# Designing a minibinder against the AbiEi antitoxin C-terminal domain-containing protein

The target is an AbiEi antitoxin C-terminal domain-containing protein from Corynebacterium.

Target sequence: MKMGEHVILTRGLSAPLREEIQRQLKSGSVLQLARGVYVPKYFFREQNSWDQYVLRACALGLEGRVLAGRAAAVMHGMPTKTWMSNDVDIVGEGRKRPGINKRRLPKEYLYSLTVRGQEIYFTSPADTIVDIARWYGIEDAVRCGDWAVRVRLTTLSKLRYSLKRRSGFTGAEVARTAVRLINGHSESPRESDVKSRLFEAGYPSPIQQPIILDAFRRRIGRVDFLFPQTSIVLEYDGRGKTRGNYGQPPKRSIQGEHSRQRLLRAEHLDVIRIDANANWAKNLWLKELEESWAVGVPLASNKWLGGWMAWG

Starting minibinder: MPPPDITVKPHHDDDDSEDDKLAELIIAARAHALWNGGPSRLDSLDDVKKAIKKYLEYLKNKK

Folding the sequences together gives this model.
């Protein structure tokens, strides 16, 4: 996205230029995203929903609002669930306004981003993740936190310190639970979402990212999740969408994926594949897991190595 | 003619540790991508590393 070419700031513009922007606003060729912040309508309409949220958050930050929650998350680059609401979280009090959630927070541990001489203020990485847990729940916070820890935007120590500073706040218990699930070992936001749903469904912790071995202790491959007590593998299949779906190639050929699955099943593993469609939305993979769990048998400890407990 | 500076500053009393400096660099590189036509999301560690490399190249060429 080329925000630098399209974001129009009217602060400091001459009167003729301000009048031109007002004419374009009346004609509908620009949109006002915040006081003194405009974009061409065609540019905004070209953006996907995630980028439209980013534009609205940046505009309110450029206006002088302190960003929190999902708005701060997008300033950090965290993979928050922007599709769940169009509302931009800001630090503030008073009546609810369209497109804005006003959040009561202390203005401490802020970061600022300077762009074209203007500062945008937002909450720290750790406070952002904890506040997302408090307001939006575990799944969104674990998405953001696993990514942030993995890329070293923040640490578990800083997350725990944020929990202490937010003790007694509404939703603080939910945030403590979310931080238990954040370990930075998920390789995608989808793995974090799977981990969160497994936790909420009451399963014991799986092993995240272990290497599966054959009978001769040779590497078959790394898998997303393993339940050794029942010999179950869970994998999120990014190929769940059909053609015309953004053009992302799969990591393996169809034949390479079938060969890999045969090797896993030859070691008596039940491989449950999770895809992005109705399987995910309706939790059909959880029903498949429940059925497999009922008949699963323990996997010998020499059949895998490495990985991390998804939560402790 | 160079594009506006993109810088990040934490507003807290903690030390300027290497972790804090890396966090600042990640945020600045992400902002640079948004403003200058880079990728809209940085989902992988490799995406983040690429964004940092492009931001550092931008800073070097600005001089």

All structures and binding outcomes here are computed predictions, not measurements.

Round 1. The opening swaps are K9Y, H11V, A33F and G38I. The binder's strand residues K9 and H11 pair backbones with target S112 and L110, and H11 also rests against target Y111 and Y121. Binder A33 grazes target M1, to which G38 makes a backbone hydrogen bond. The variant scores far below the start, with no reliable pose. Branched isoleucine may not suit a loop position held by flexible glycine, but any of the swaps could be responsible.

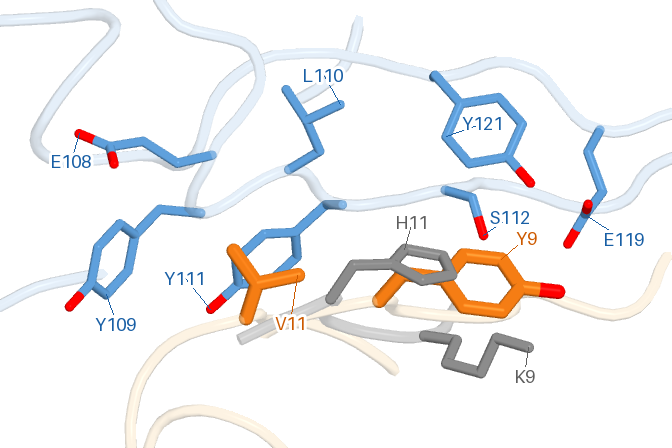
H11V and K9Y overlaid on the earlier pose near target L110, Y111 and S112, with old side chains gray, new ones orange and target residues blue. The close-ups each come from a single predicted structure, whose polar contacts are dashed; a bond that most other predictions lack is treated as absent in the text.

Round 2. R41I replaces a binder loop arginine that leans on target W50, close to the like charge of target R143. Predicted binding is essentially unchanged. Isoleucine keeps the W50 contact and removes the charge pairing, so that repulsion probably costs little. The start remains the running best.

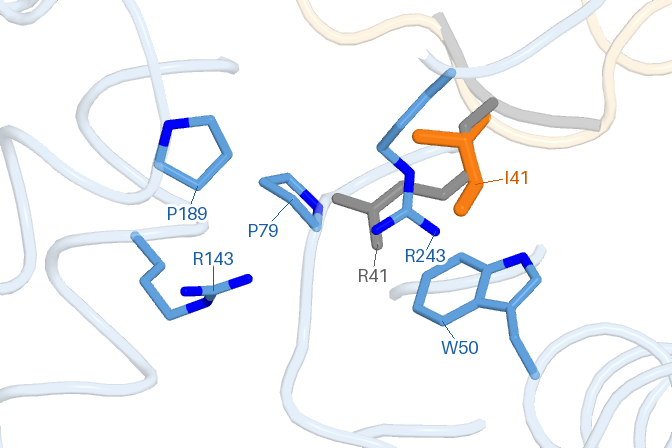
R41I beside target W50 and R143.

Round 3. K9L and H11M revisit the strand that pairs with target S112 and L110. They come with A23V and I26H in the binder's first helix, where both old residues touch target L153 and I26 also meets V151. The set is predicted to weaken binding and is dropped. Strand pairing survives, but M11 lacks histidine's contacts with target Y111, S112 and Y121. V23 adds target Y111, while H26 trades V151 for W147 and a hydrogen bond to the H76 backbone. Poorer packing at 11 or a polar ring at 26 could explain the decline.

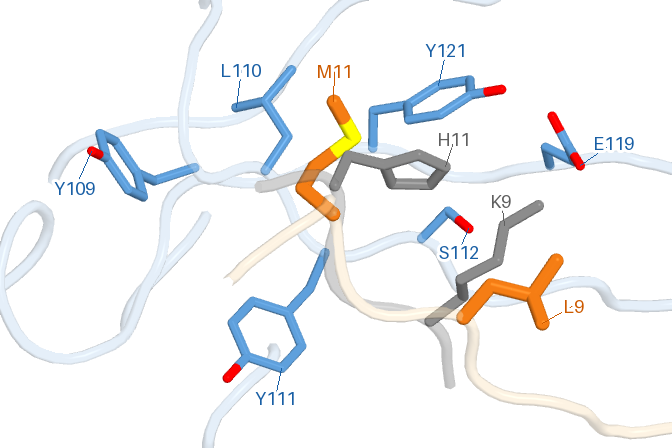
H11M and K9L along target Y109 to S112.

Round 4. This round combines L22E, W35D, G37W and R41M. Binder L22 lies against target R152, W35 covers M3, G4, V7 and V115, G37 bonds to the M1 backbone, and R41 touches W50. The result is expected to be a much weaker binder, and it cannot be placed confidently. Putting a small charged aspartate on tryptophan's hydrophobic patch is a plausible cause, though untested alone.

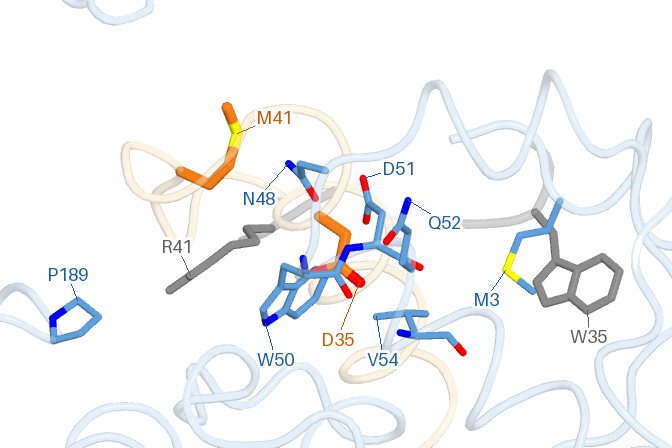
W35D and R41M overlaid on the earlier pose near target M3, W50 and V54.

Round 5. G37T adds a side chain to a binder loop residue whose backbone hydrogen-bonds to target M1. It scores about level with the start and is not kept. T37 only brushes target K2, but binder L34 and W35 gain backbone bonds to target K2 and M3. The target's N-terminus seems able to rearrange and compensate.

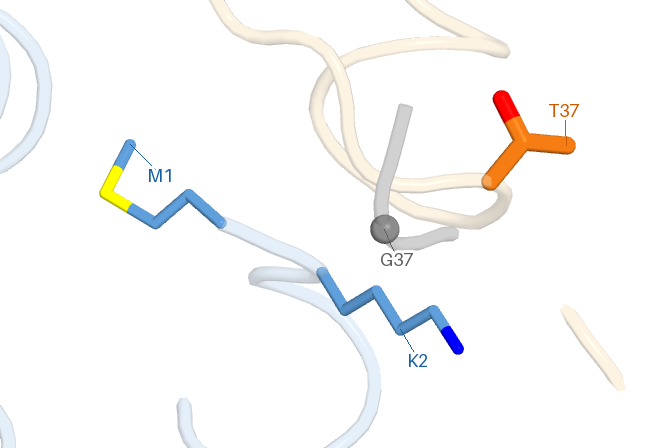
G37T next to target M1 and K2.

Round 6. Next come R30P, G37S, L42V and D43Y. Binder R30 hydrogen-bonds to the target V74 backbone and rests on G77, while G37 bonds to target M1. In the binder's loop, the L42 backbone bonds to target W147, which D43 just reaches. By the score this variant is far inferior, and no dependable pose emerges. Proline inside a helix is a natural suspect, since it lacks the amide hydrogen that helical bonding needs, but the other swaps may contribute.

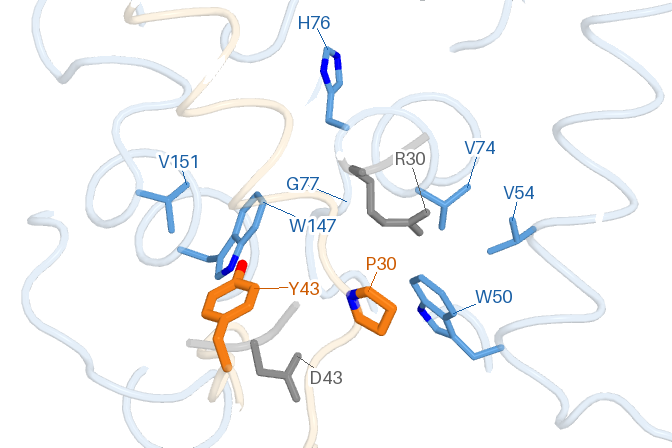
R30P and D43Y overlaid on the earlier pose near target V74, G77 and W147.

Round 7. D19N neutralizes an aspartate in the binder's first helix that forms a salt bridge with target R152. The prediction hardly moves, so the start stands. N19 hydrogen-bonds to the target's R152 backbone and to K158, and touches T155. These contacts may make up for the lost charge pair.

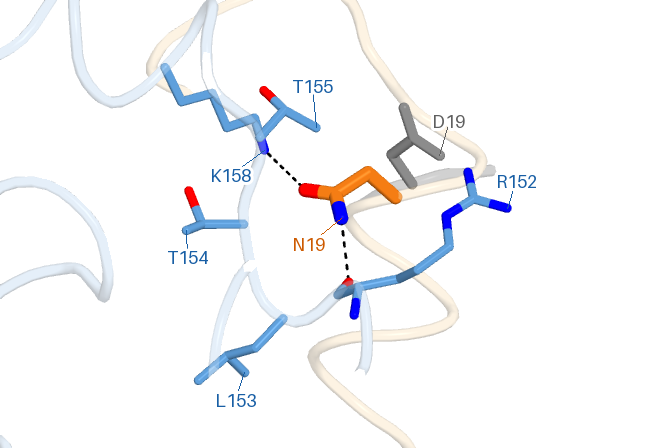
D19N among target R152, T155 and K158.

Round 8. I26F puts an aromatic ring where the binder's isoleucine nestles against target V151 and L153. This single swap is predicted to weaken binding sharply. F26 keeps L153 but exchanges V151 for W147, and the distant backbone bond between binder G38 and target M1 disappears. Both shifts also accompanied H26 in round 3, suggesting that a ring fits poorly here and nudges the binder out of place.

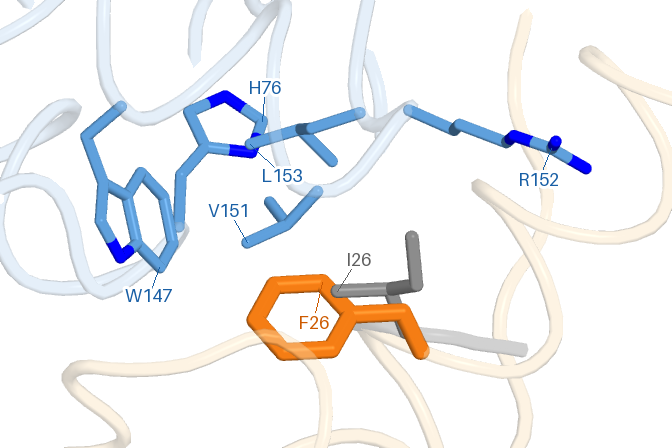
I26F with target W147, V151 and L153.

Round 9. R30Y changes the helix residue that bonds to the target V74 backbone and lies over G77. The variant is expected to be a stronger binder and becomes the running best. Y30 gives up the hydrogen bond but stays on G77, while binder V8 gains contact with target L113 and binder W35 with target R116. Glycine leaves the backbone exposed, and a flat ring may cover that surface better than a flexible, charged arginine.

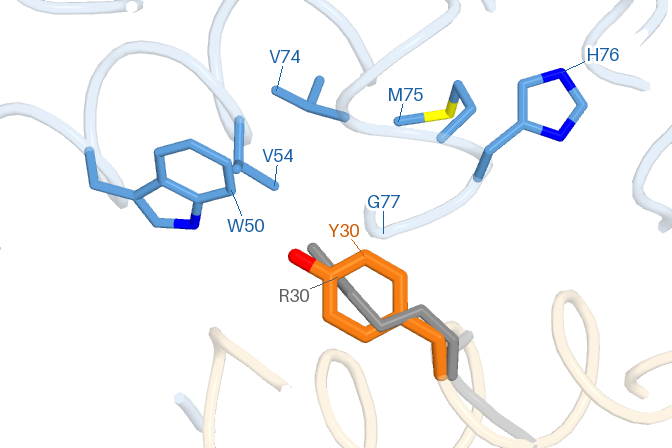
R30Y near target V74, H76 and G77.

Round 10. L42A shortens a binder loop leucine that now touches target Y246 as well as bonding through its backbone to W147. It scores below the running best and is discarded. Alanine keeps the backbone bond but loses Y246, which suggests that leucine's nonpolar bulk is useful.

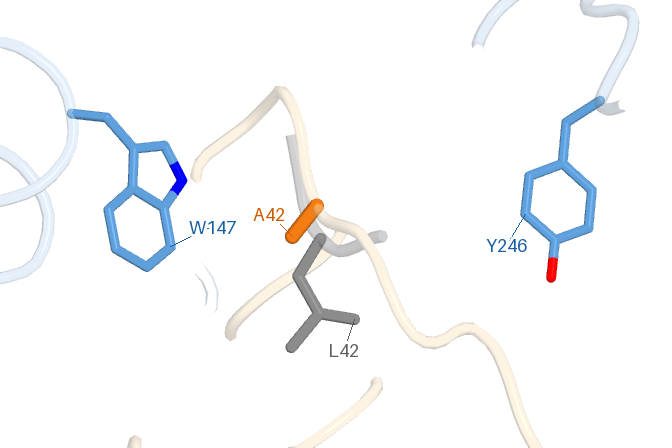
L42A beside target W147 and Y246.

Round 11. The swaps are D5P, T7S, P10R and D43M. Binder D5 skims target T114 to R116, T7 pairs with the T114 backbone, and P10 sits on Y111. Binder D43 currently touches target P189 and makes a backbone bond to R150. Together the swaps are predicted to strengthen binding, and all join Y30 in the running best. S7 and R10 preserve the old contacts, and P5 only grazes T114, but binder P3, P4 and I6 gain contacts with target R116, G117 and V115. M43 bonds through its backbone to target W147 and lies against P189 and Y246. Methionine may suit those rings better than aspartate, and removing proline may help the strand, but no swap can be credited individually.

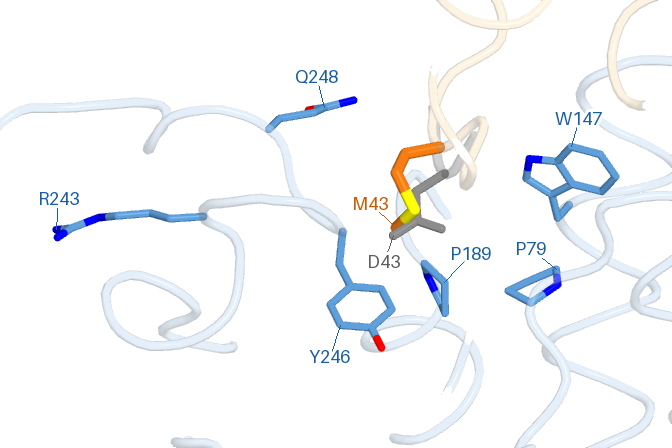
D43M among target W147, P189 and Y246.

Round 12. H12E alters the loop just past the binder's strand, where histidine rests on target Y109. The score shows no real difference, and H12 stays. Glutamate hydrogen-bonds to the Y109 backbone instead, apparently an even trade.

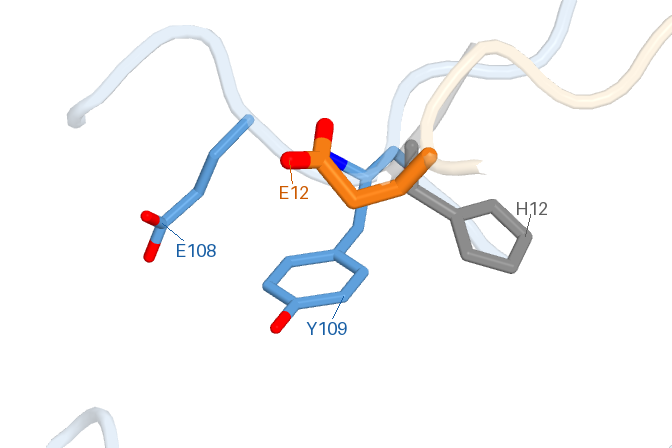
H12E near target E108 and Y109.

Round 13. L42A returns on the updated design, where the leucine's only steady target contact is its backbone bond to W147. The variant is inferior by the score and is set aside. A42 touches target P79 but loses that bond, while binder M43 loses target Y246 and binder W35 loses target L62. Since alanine fares worse with or without a Y246 contact to lose at 42, leucine may also be supporting the binder's own loop.

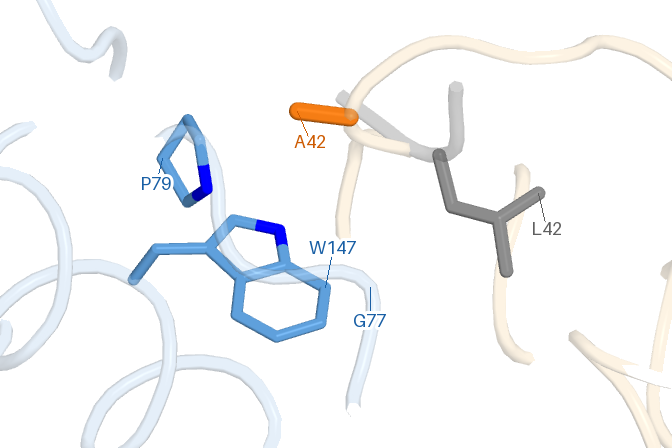
L42A with target P79 and W147.

Round 14. S7L, E24V, Y30L and L42K arrive together. Binder S7 pairs with target T114, E24 lightly touches Y111, Y30 covers H76 and G77, and L42 bonds to W147. Predicted binding falls steeply, leaving no trustworthy pose. Losing the ring at 30 or placing a charge at 42 would fit earlier rounds, although the causes cannot be separated.

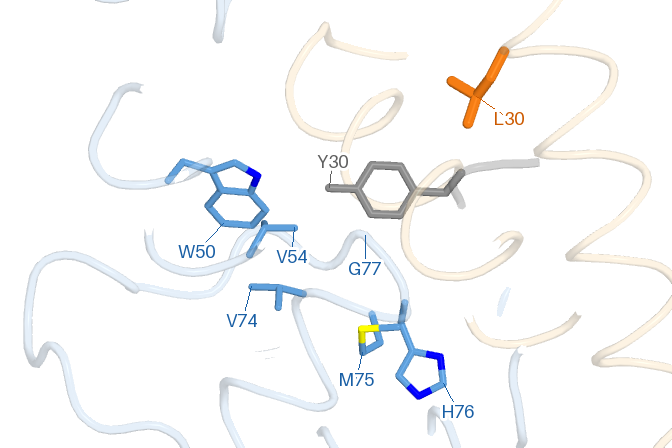
Y30L overlaid on the earlier pose near target H76 and G77.

Round 15. N61S changes a residue in the binder's second helix that has no lasting contact with the target. It scores about the same as the running best and is not adopted. Serine makes no steady contact either, which likely explains the indifference.

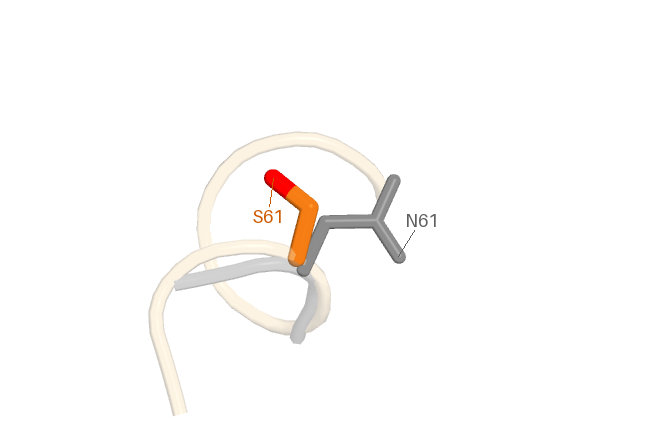
N61S, with no target residue close enough to be drawn.

The best design overall comes from round 11 and carries D5P, T7S, P10R, R30Y and D43M. It scores above the start, and its interface is modelled with confidence.

Final minibinder: MPPPPISVKRHHDDDDSEDDKLAELIIAAYAHALWNGGPSRLMSLDDVKKAIKKYLEYLKNKK

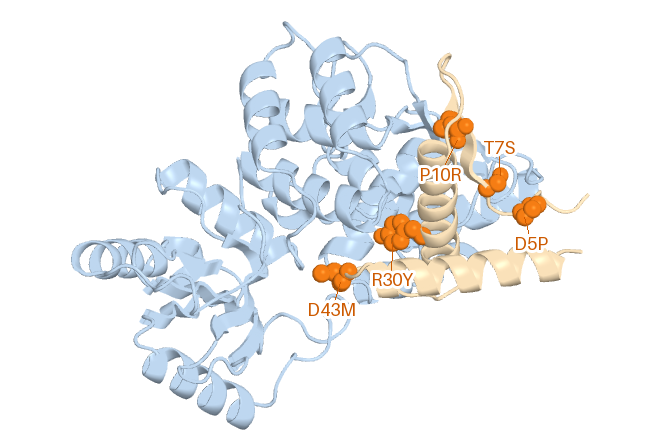
The final complex, with the target pale blue, the binder pale orange and side chains that differ from the start as orange spheres.

The predictions favor a binder that pairs a strand with target L110, S112 and T114 through its own positions 11, 9 and 7, with histidine at 11 also reaching target Y111 and Y121. Along the first helix, they favor compact nonpolar side chains at 23, 26 and 27 against target L153, and tyrosine at 30 over target H76 and G77. Binder W35 covers the hydrophobic patch around target M3, V7 and V115 in the best design, though it is never varied alone. In the following loop, leucine is preferred to alanine at 42, and methionine at 43 sits on target P189 and Y246 as part of a favorable set of swaps.

The modelled interface tolerates the single swaps tried at binder positions 12, 19, 37, 41 and 61, without gaining from them. The clearest things to avoid are a bulky ring at 26 and trimming L42 to alanine. Proline at 30, aspartate at 35 and a branched residue at 38 also look risky, but that evidence comes only from combined swaps.